# A three-helix minibinder against an Asgard VapC toxin

The starting design is a 70-residue minibinder that lays three helices against a VapC family toxin from a type II toxin-antitoxin system of the Asgard group. Everything described here, structures and changes in binding alike, is computed rather than measured.

Target sequence: MKLLLDTCVFNEKTLLSHLKELDSTKIQLYINSIIFLELGYIYFVRQKWNIFTTMLKELRIKNEDITKSIAERAVRASIAFKDSEEGASYYFRDCLIGATAELQKMILITRNVEDFTWLPKDSCLTPDQILKNLK

Starting binder: EVDEWFDVFDDADDVEKNMRKIFKVIHKVLQRNNGDPGNVNKIIKIIMEKMKDRDEFDEKDVKALLKKAS

Predicted complex (target, then binder):
Amino acid sequence: MKLLLDTCVFNEKTLLSHLKELDSTKIQLYINSIIFLELGYIYFVRQKWNIFTTMLKELRIKNEDITKSIAERAVRASIAFKDSEEGASYYFRDCLIGATAELQKMILITRNVEDFTWLPKDSCLTPDQILKNLK
Amino acid sequence: EVDEWFDVFDDADDVEKNMRKIFKVIHKVLQRNNGDPGNVNKIIKIIMEKMKDRDEFDEKDVKALLKKAS
């Protein structure tokens, strides 16, 4: 089972403590390049870069690059938001993350599930929902 | 102990502001290049390296990096 961890998940102490102890042959943990940039920036500006790199290693996080297919899918997904008050560019981060989960057959873990209703059913879970599945 | 992992998420307004600028540029680059992400991944790596030398980026800095990577 492949899990894509949104940035907000890294503030979920209970979930991350369970994920750290999981059997890596059963559950594989991912971020993509956008989540890596967002997290890296957060830790860097707080002068905690070494903690960031250690955390990713201890969690056995794999980094998924943005492929051409993922980028194309994200651009198409963004069209659904062109008439929103915030506009398509505001949601483009979510489009890249959601497209990564969809095309790489990962379950996206995030608190913001309402921003990912365009994903296939059951492809997006909250931290509390995935914790119930891990027990 | 993993408590040190969680001490970074307070008061992230400047982070959100700077990240929004970066994602806006990434969106435009991907639209202009028919979804070819080659320059985007390279730009992400360059941005991460440049952050060691500066406290903040602005939109001019990001655009300059994207032009160099093109």

Helix 1 sets W5 against target L16, M55, E58 and L59, with V8 beside target I42, Y43, R46 and K48. Helix 2 runs from target Y41 to the segment around S89 and F92. Helix 3 covers target I34, F36, L37 and W49 with I44, I47 and M48. Each round makes replacements in the binder and compares the result with the template, the best design so far.

## Helix 1 and the nonpolar face of helix 3

Round 1 evaluates E1→A/F6→S/G35→A, which is predicted neither to help nor to hurt binding. F6 lies against target F10, N11, K13 and L16. Serine keeps K13 and hydrogen bonds to the F10 backbone, while binder V2 picks up L16, which may compensate for the missing ring. Both alanines contribute little contact, and the template stays.

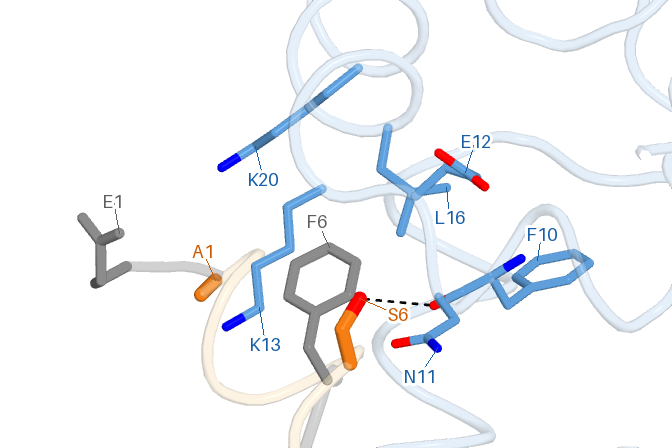
F6→S and E1→A near target F10, N11, K13, L16 and K20, with old side chains in gray, new ones in orange and target residues in blue. Each close-up shows one of several predicted models, with close polar atoms joined by dashes; the description keeps to bonds found in a majority of the models.

In round 2, benchmarked against the template, F6→L/F23→I/M51→V ranks about equally for predicted binding. L6 retains target N11 and K13, I23 trades E38 for F92, and V51 meets Y41 and F44 as methionine does. These positions seem to tolerate smaller nonpolar side chains, but nothing is carried forward.

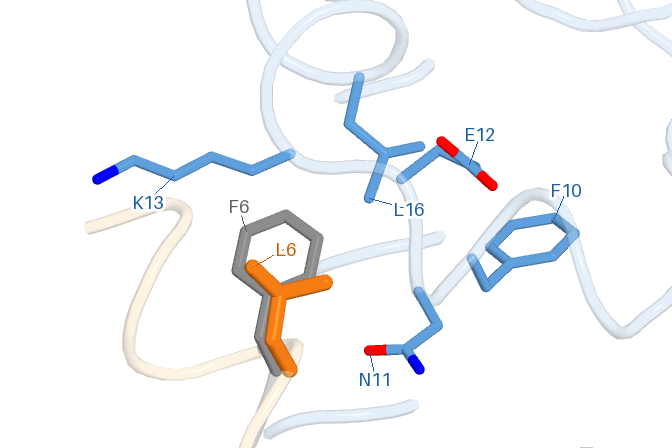
F6→L beside target F10, N11, K13 and L16.

With L30→E/M48→G/M51→D installed in round 3, the binder is expected to be inferior. The variant cannot be placed reliably, so only the old contacts offer clues. L30 touches target F92, M48 covers F36, L37 and W49, and M51 meets Y41 and F44. Two carboxylates and a glycine are probably a poor match for these largely nonpolar surfaces.

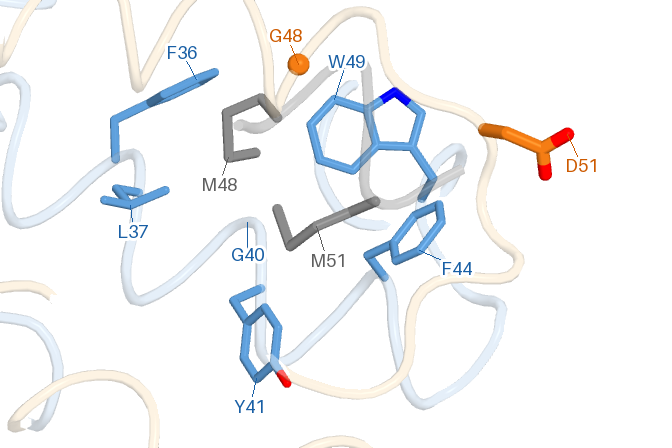
M51→D and M48→G near target F36, L37, Y41, F44 and W49, with the variant laid onto the earlier design's pose.

In round 4, V8→L/A12→R renders the binder less potent in the prediction, again without a dependable pose. V8 sits among target I42, Y43, R46 and K48, where leucine may be too large. A12 grazes target R46, so arginine could also bring like charges together.

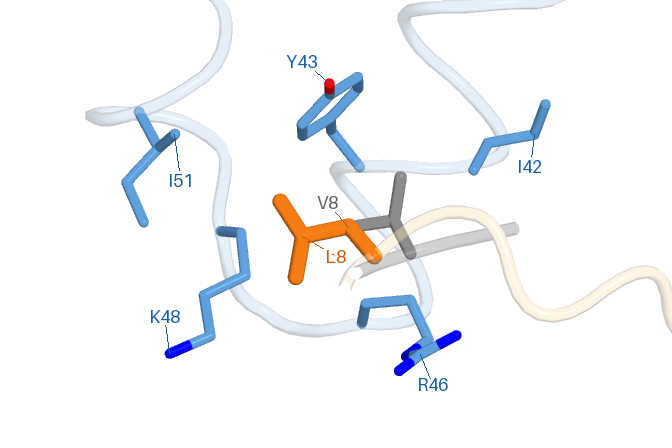
V8→L among target I42, Y43, R46, K48 and I51.

If the binder takes on E4→Y/V8→W/N18→V in round 5, its modelled engagement is impaired. The pose is uncertain here too. In the template, E4 rests against target I51 and N18 skims Y41. Both enlargements of V8 accompany a decline, which suggests limited room, although neither is tested alone.

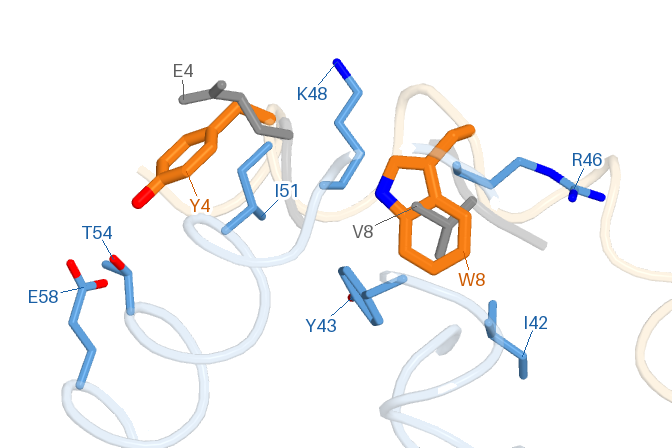
V8→W and E4→Y near target Y43, R46, K48, I51 and E58.

## The end of helix 3 and neighboring contacts

In round 6, the model says K52→D/R54→K leaves the interface about as strong as before. Both original residues only brush target F44. D52 grazes W49 instead, and K54 has no lasting contact. Such marginal positions apparently tolerate even a charge reversal here, and the template stands.

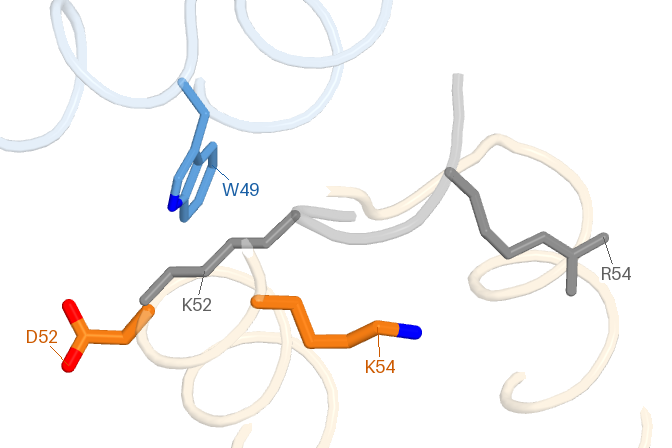
K52→D and R54→K near target W49, with the old binder laid onto the new pose.

Round 7 evaluates I22→V/D55→Q, which is predicted to help binding greatly. Neither original residue holds a steady contact. V22 in helix 2 now just reaches target L37, and Q55 in the loop after helix 3 brushes F44. Elsewhere, binder N41 gains a hydrogen bond to target S33 and contact with D65, and M48 reaches target F52. The direct contacts hardly explain so large a gain, but helix 3 may be better seated. This variant becomes the template.

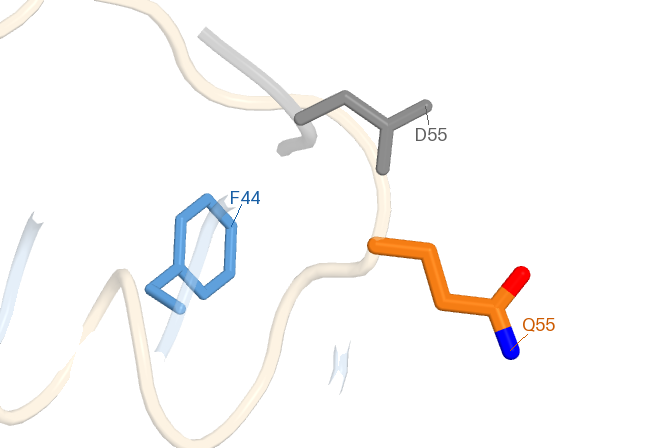
D55→Q beside target F44, with the old binder laid onto the new pose.

Benchmarked against that template in round 8, R20→K/E56→D ranks far lower for predicted binding. K20 of the binder keeps arginine's contact with target Y90 and adds a hydrogen bond, while position 56 still grazes F44. Nothing local explains the drop. The new contacts of binder N41 and M48 from round 7 disappear, however, so even conservative replacements may shift the fit.

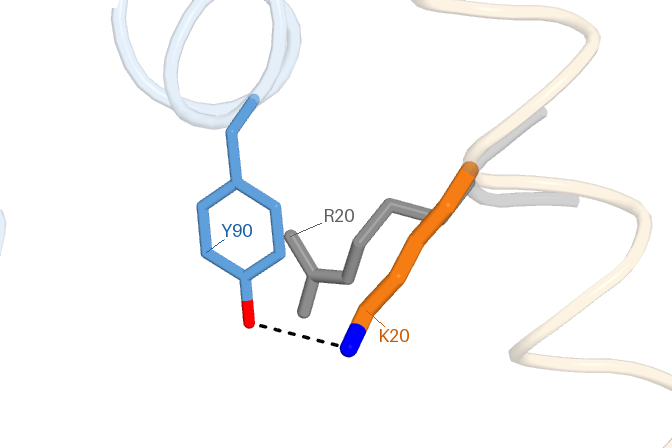
R20→K beside target Y90.

With V2→I/V40→I/M48→V installed in round 9, the binder is predicted to be far inferior. I2 adds target S17, and position 40 remains out of steady contact. V48 keeps target F36 and W49 but loses L37 and F52. Valine, short and poorly suited to helices, is the likeliest cause, though it is not isolated.

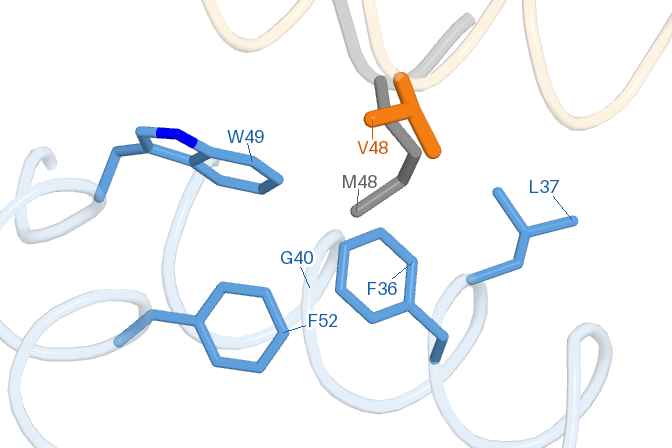
M48→V near target F36, L37, W49 and F52.

## Helix 2 and the target segment around Y90

In round 10, V2→I/D10→N/F23→S renders the binder more potent in the model. F23 lies against target I34, E38 and R93, whereas serine hydrogen bonds to the backbone of S89, Y90, F92 and R93. A small hydroxyl group plausibly suits these backbone groups better than a ring does. Binder R20 also gains a salt bridge to target D94, although it approaches the like-charged R93. I2 again adds target S17, and N10 gives up a backbone hydrogen bond to R46. All three replacements enter the template.

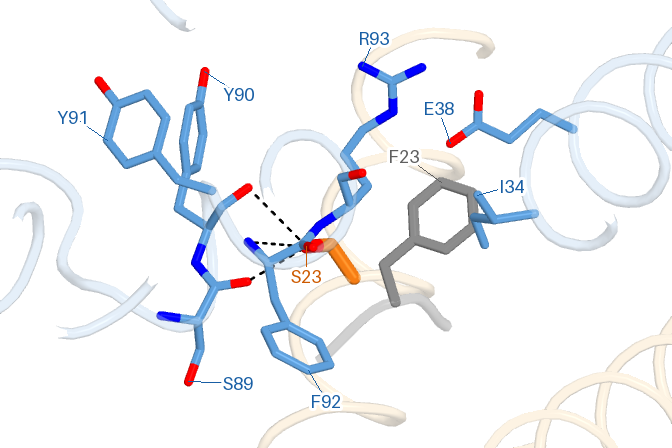
F23→S among target I34, E38, S89, Y90, F92 and R93.

If the binder takes on F6→L/R20→F/L30→I in round 11, its engagement is expected to be severely impaired. F20 still touches target Y90 but cannot reproduce arginine's hydrogen bonds to it or the salt bridge to D94. Binder S23 also loses its bond to the Y90 backbone. L6 sheds target F10 and L16, as in the neutral round 2, and I30 keeps F92 while adding A71. Suspicion therefore falls mainly on the loss of arginine.

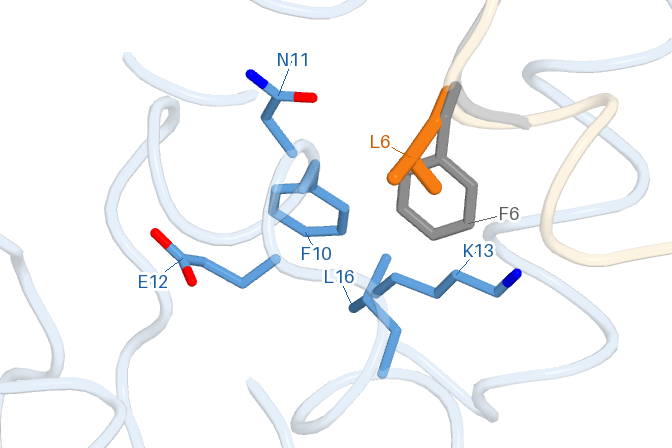
F6→L near target F10, N11, K13 and L16.

## Helix 1 and the rim of the interface

In round 12, the model says F6→A/K52→L strengthens the interface. A6 retains only target N11 and K13, but binder I2 now meets K13 and L16, and F9 reaches T7. Neighbors evidently can cover for the ring, as in round 1. L52 loses lysine's contact with target W49 but keeps F44, a reasonable partner for an uncharged, nonpolar side chain. Both replacements are carried forward.

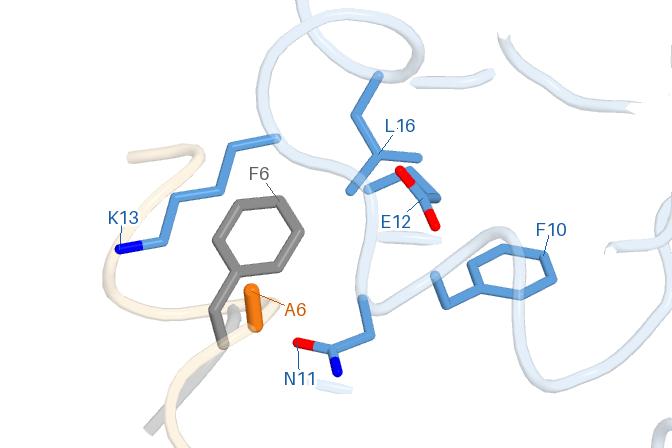
F6→A beside target F10, N11, K13 and L16.

Round 13 evaluates I2→A/L52→G, which is predicted to hurt binding badly. A2 keeps target L16 and S17 but loses K13, and binder D3 loses its salt bridge to that lysine. G52 no longer holds target F44 and may loosen the end of helix 3. Removing nonpolar bulk at both ends of the interface appears costly.

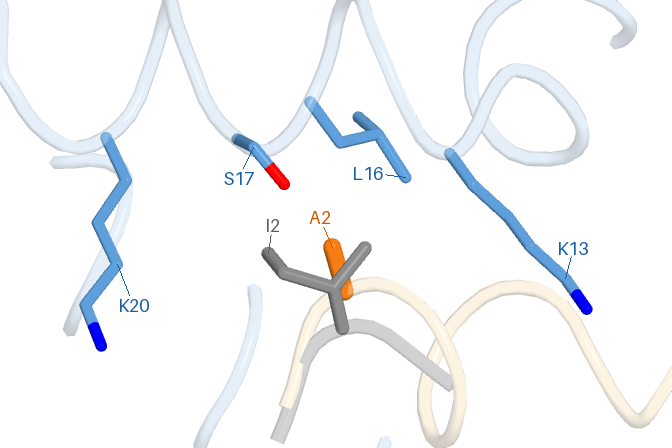
I2→A near target K13, L16, S17 and K20.

Benchmarked against the template in round 14, F9→V/N18→A/V40→I ranks higher for predicted binding. V9 keeps target F10 and N11 while exchanging T7 and I42 for Y43, and binder N10 gains a hydrogen bond to N11. A18 gives up a hydrogen bond to target Y41. Position 40 by now touches target I66 and A71, and the extra carbon of isoleucine extends it to L96. Better nonpolar fit may outweigh the lost bond, and all three replacements join the template.

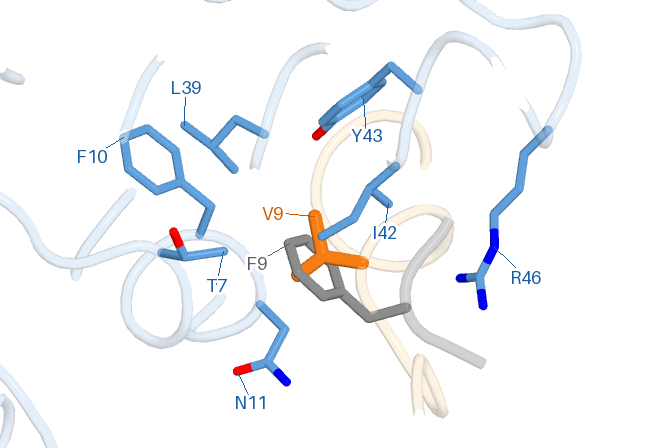
F9→V among target T7, F10, N11, I42 and Y43.

With W5→Y/A6→V/N41→A installed in round 15, the binder is expected to be much inferior. Y5 keeps the backbone bond to target Y43, reaches I51 and hydrogen bonds to E58, but loses tryptophan's contacts with K20 and L59. A41 cannot form asparagine's hydrogen bonds to target S33 and the I66 backbone. V6 has the same partners as alanine, so the other two replacements are the likelier causes.

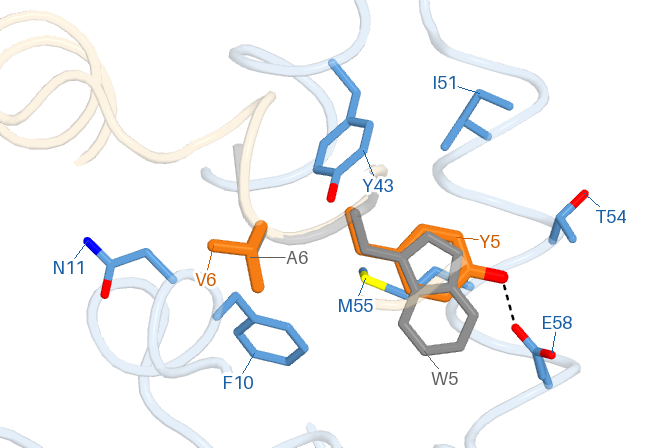
W5→Y and A6→V near target N11, Y43, I51, M55 and E58.

## Helix 2 around target S78 and F92

In round 16, H27→M/L52→E renders the binder far less potent in the prediction. H27 hydrogen bonds to target S78 and S89 while lying against A88 and F92. Methionine still touches S89 and F92 but makes neither bond. E52 leaves target F44 and only grazes W49. Aspartate is tolerated at that position on the earlier template of round 6, which points tentatively toward the histidine.

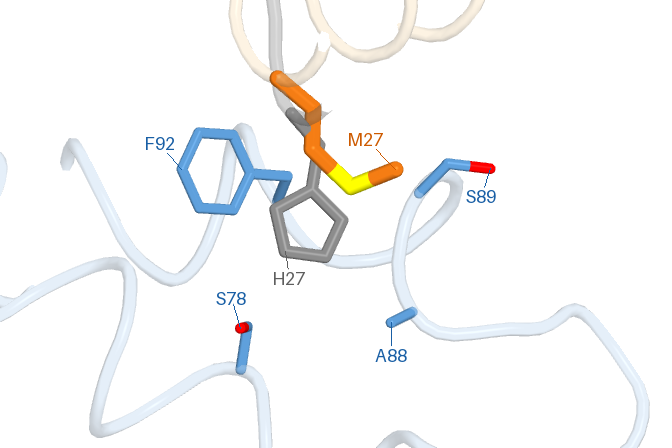
H27→M among target S78, A88, S89 and F92.

If the binder takes on L30→Y/M48→V in round 17, its modelled engagement is greatly impaired. Y30 meets target V75 in place of F92, and nearby binder H27 loses its bond to S78, perhaps through crowding. V48 keeps target L37 but loses F36 and W49. As in round 9, valine covers less of this patch than methionine.

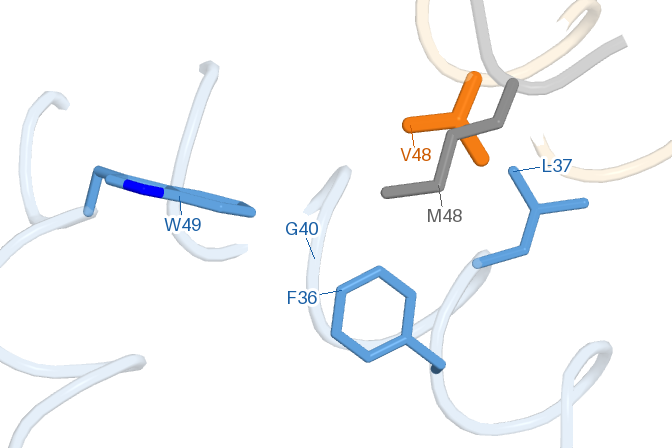
M48→V near target F36, L37 and W49.

In round 18, the model says S23→H/H27→M weakens the interface sharply. H23 hydrogen bonds to target E38 but gives up serine's bonds to the backbone of S89, Y90, F92 and R93. M27 again lacks the bonds to target S78 and S89. Helix 2 thus loses much of its polar attachment, which the new bond apparently cannot offset.

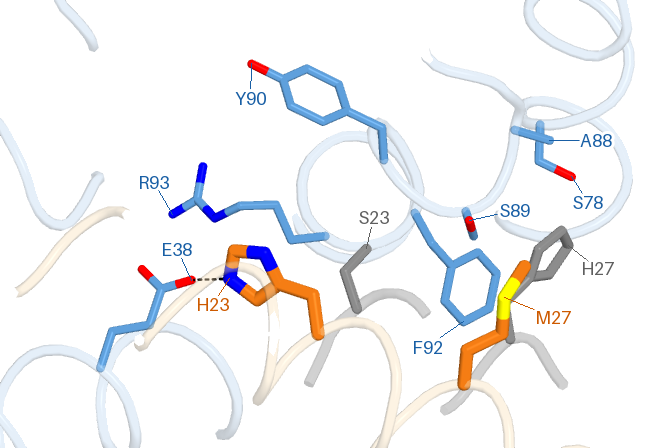
S23→H and H27→M near target E38, S78, S89, Y90, F92 and R93.

Round 19 evaluates D7→S/H27→L/N41→K, which is predicted to hurt binding severely. L27 lies against target A88, S89 and F92 just as histidine does, but without hydrogen bonding. S7 loses the salt bridge to target K13, and K41 merely brushes D65 instead of bonding to S33 and I66. Filling the space seems insufficient, although the blame cannot be divided among the three.

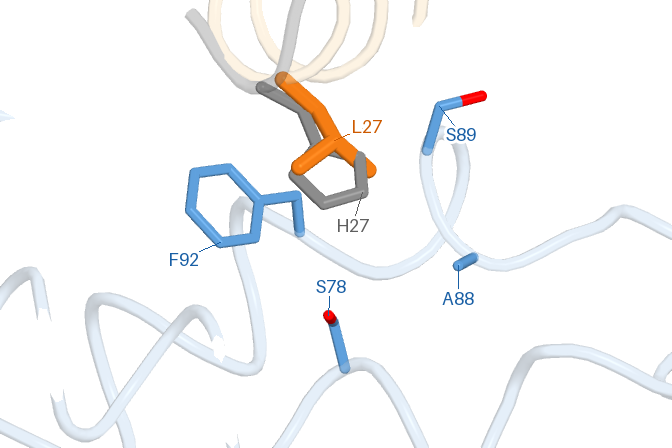
H27→L among target S78, A88, S89 and F92.

## What the target wants from a binder

The best design overall comes from round 14. It has a confidently modelled interface and ranks far above the start for predicted binding. It carries V2→I/F6→A/F9→V/D10→N/N18→A/I22→V/F23→S/V40→I/K52→L/D55→Q.

Final binder: EIDEWADVVNDADDVEKAMRKVSKVIHKVLQRNNGDPGNINKIIKIIMEKMLDRQEFDEKDVKALLKKAS

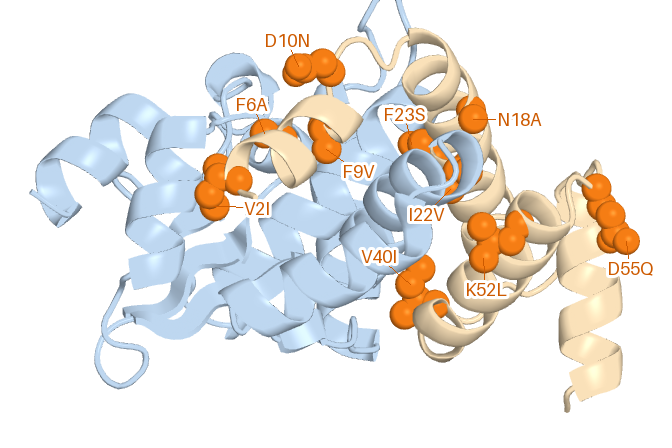
The final complex, with the target in pale blue, the binder in pale orange and side chains that differ from the start as orange spheres.

Because replacements always come in groups, each preference is an inference. On helix 1, the predictions favor isoleucine at position 2 over target L16, tryptophan at 5 against M55 and L59, and compact valines at 8 and 9 near Y43. Position 6 can be small, while D3 and D7 complement target K13.

On helix 2, they favor specific polar groups: arginine at 20 beside target Y90, serine at 23 for the backbone from S89 to R93, and histidine at 27 for S78 and S89. Leucine at 30 suits target F92.

On helix 3, they favor asparagine at 41 for target S33 and the I66 backbone, surrounded by nonpolar side chains. I40 reaches target L96, I44 and I47 cover L37, the long M48 spans F36 and W49, and L52 meets F44. Binder V22 and Q55 are worth keeping together, although their contacts leave their predicted benefit largely unexplained.

The predictions argue against enlarging position 8, shortening 48, putting charges on the nonpolar face at 30 and 51, and giving up the hydrogen-bonding side chains at 20, 23, 27 and 41.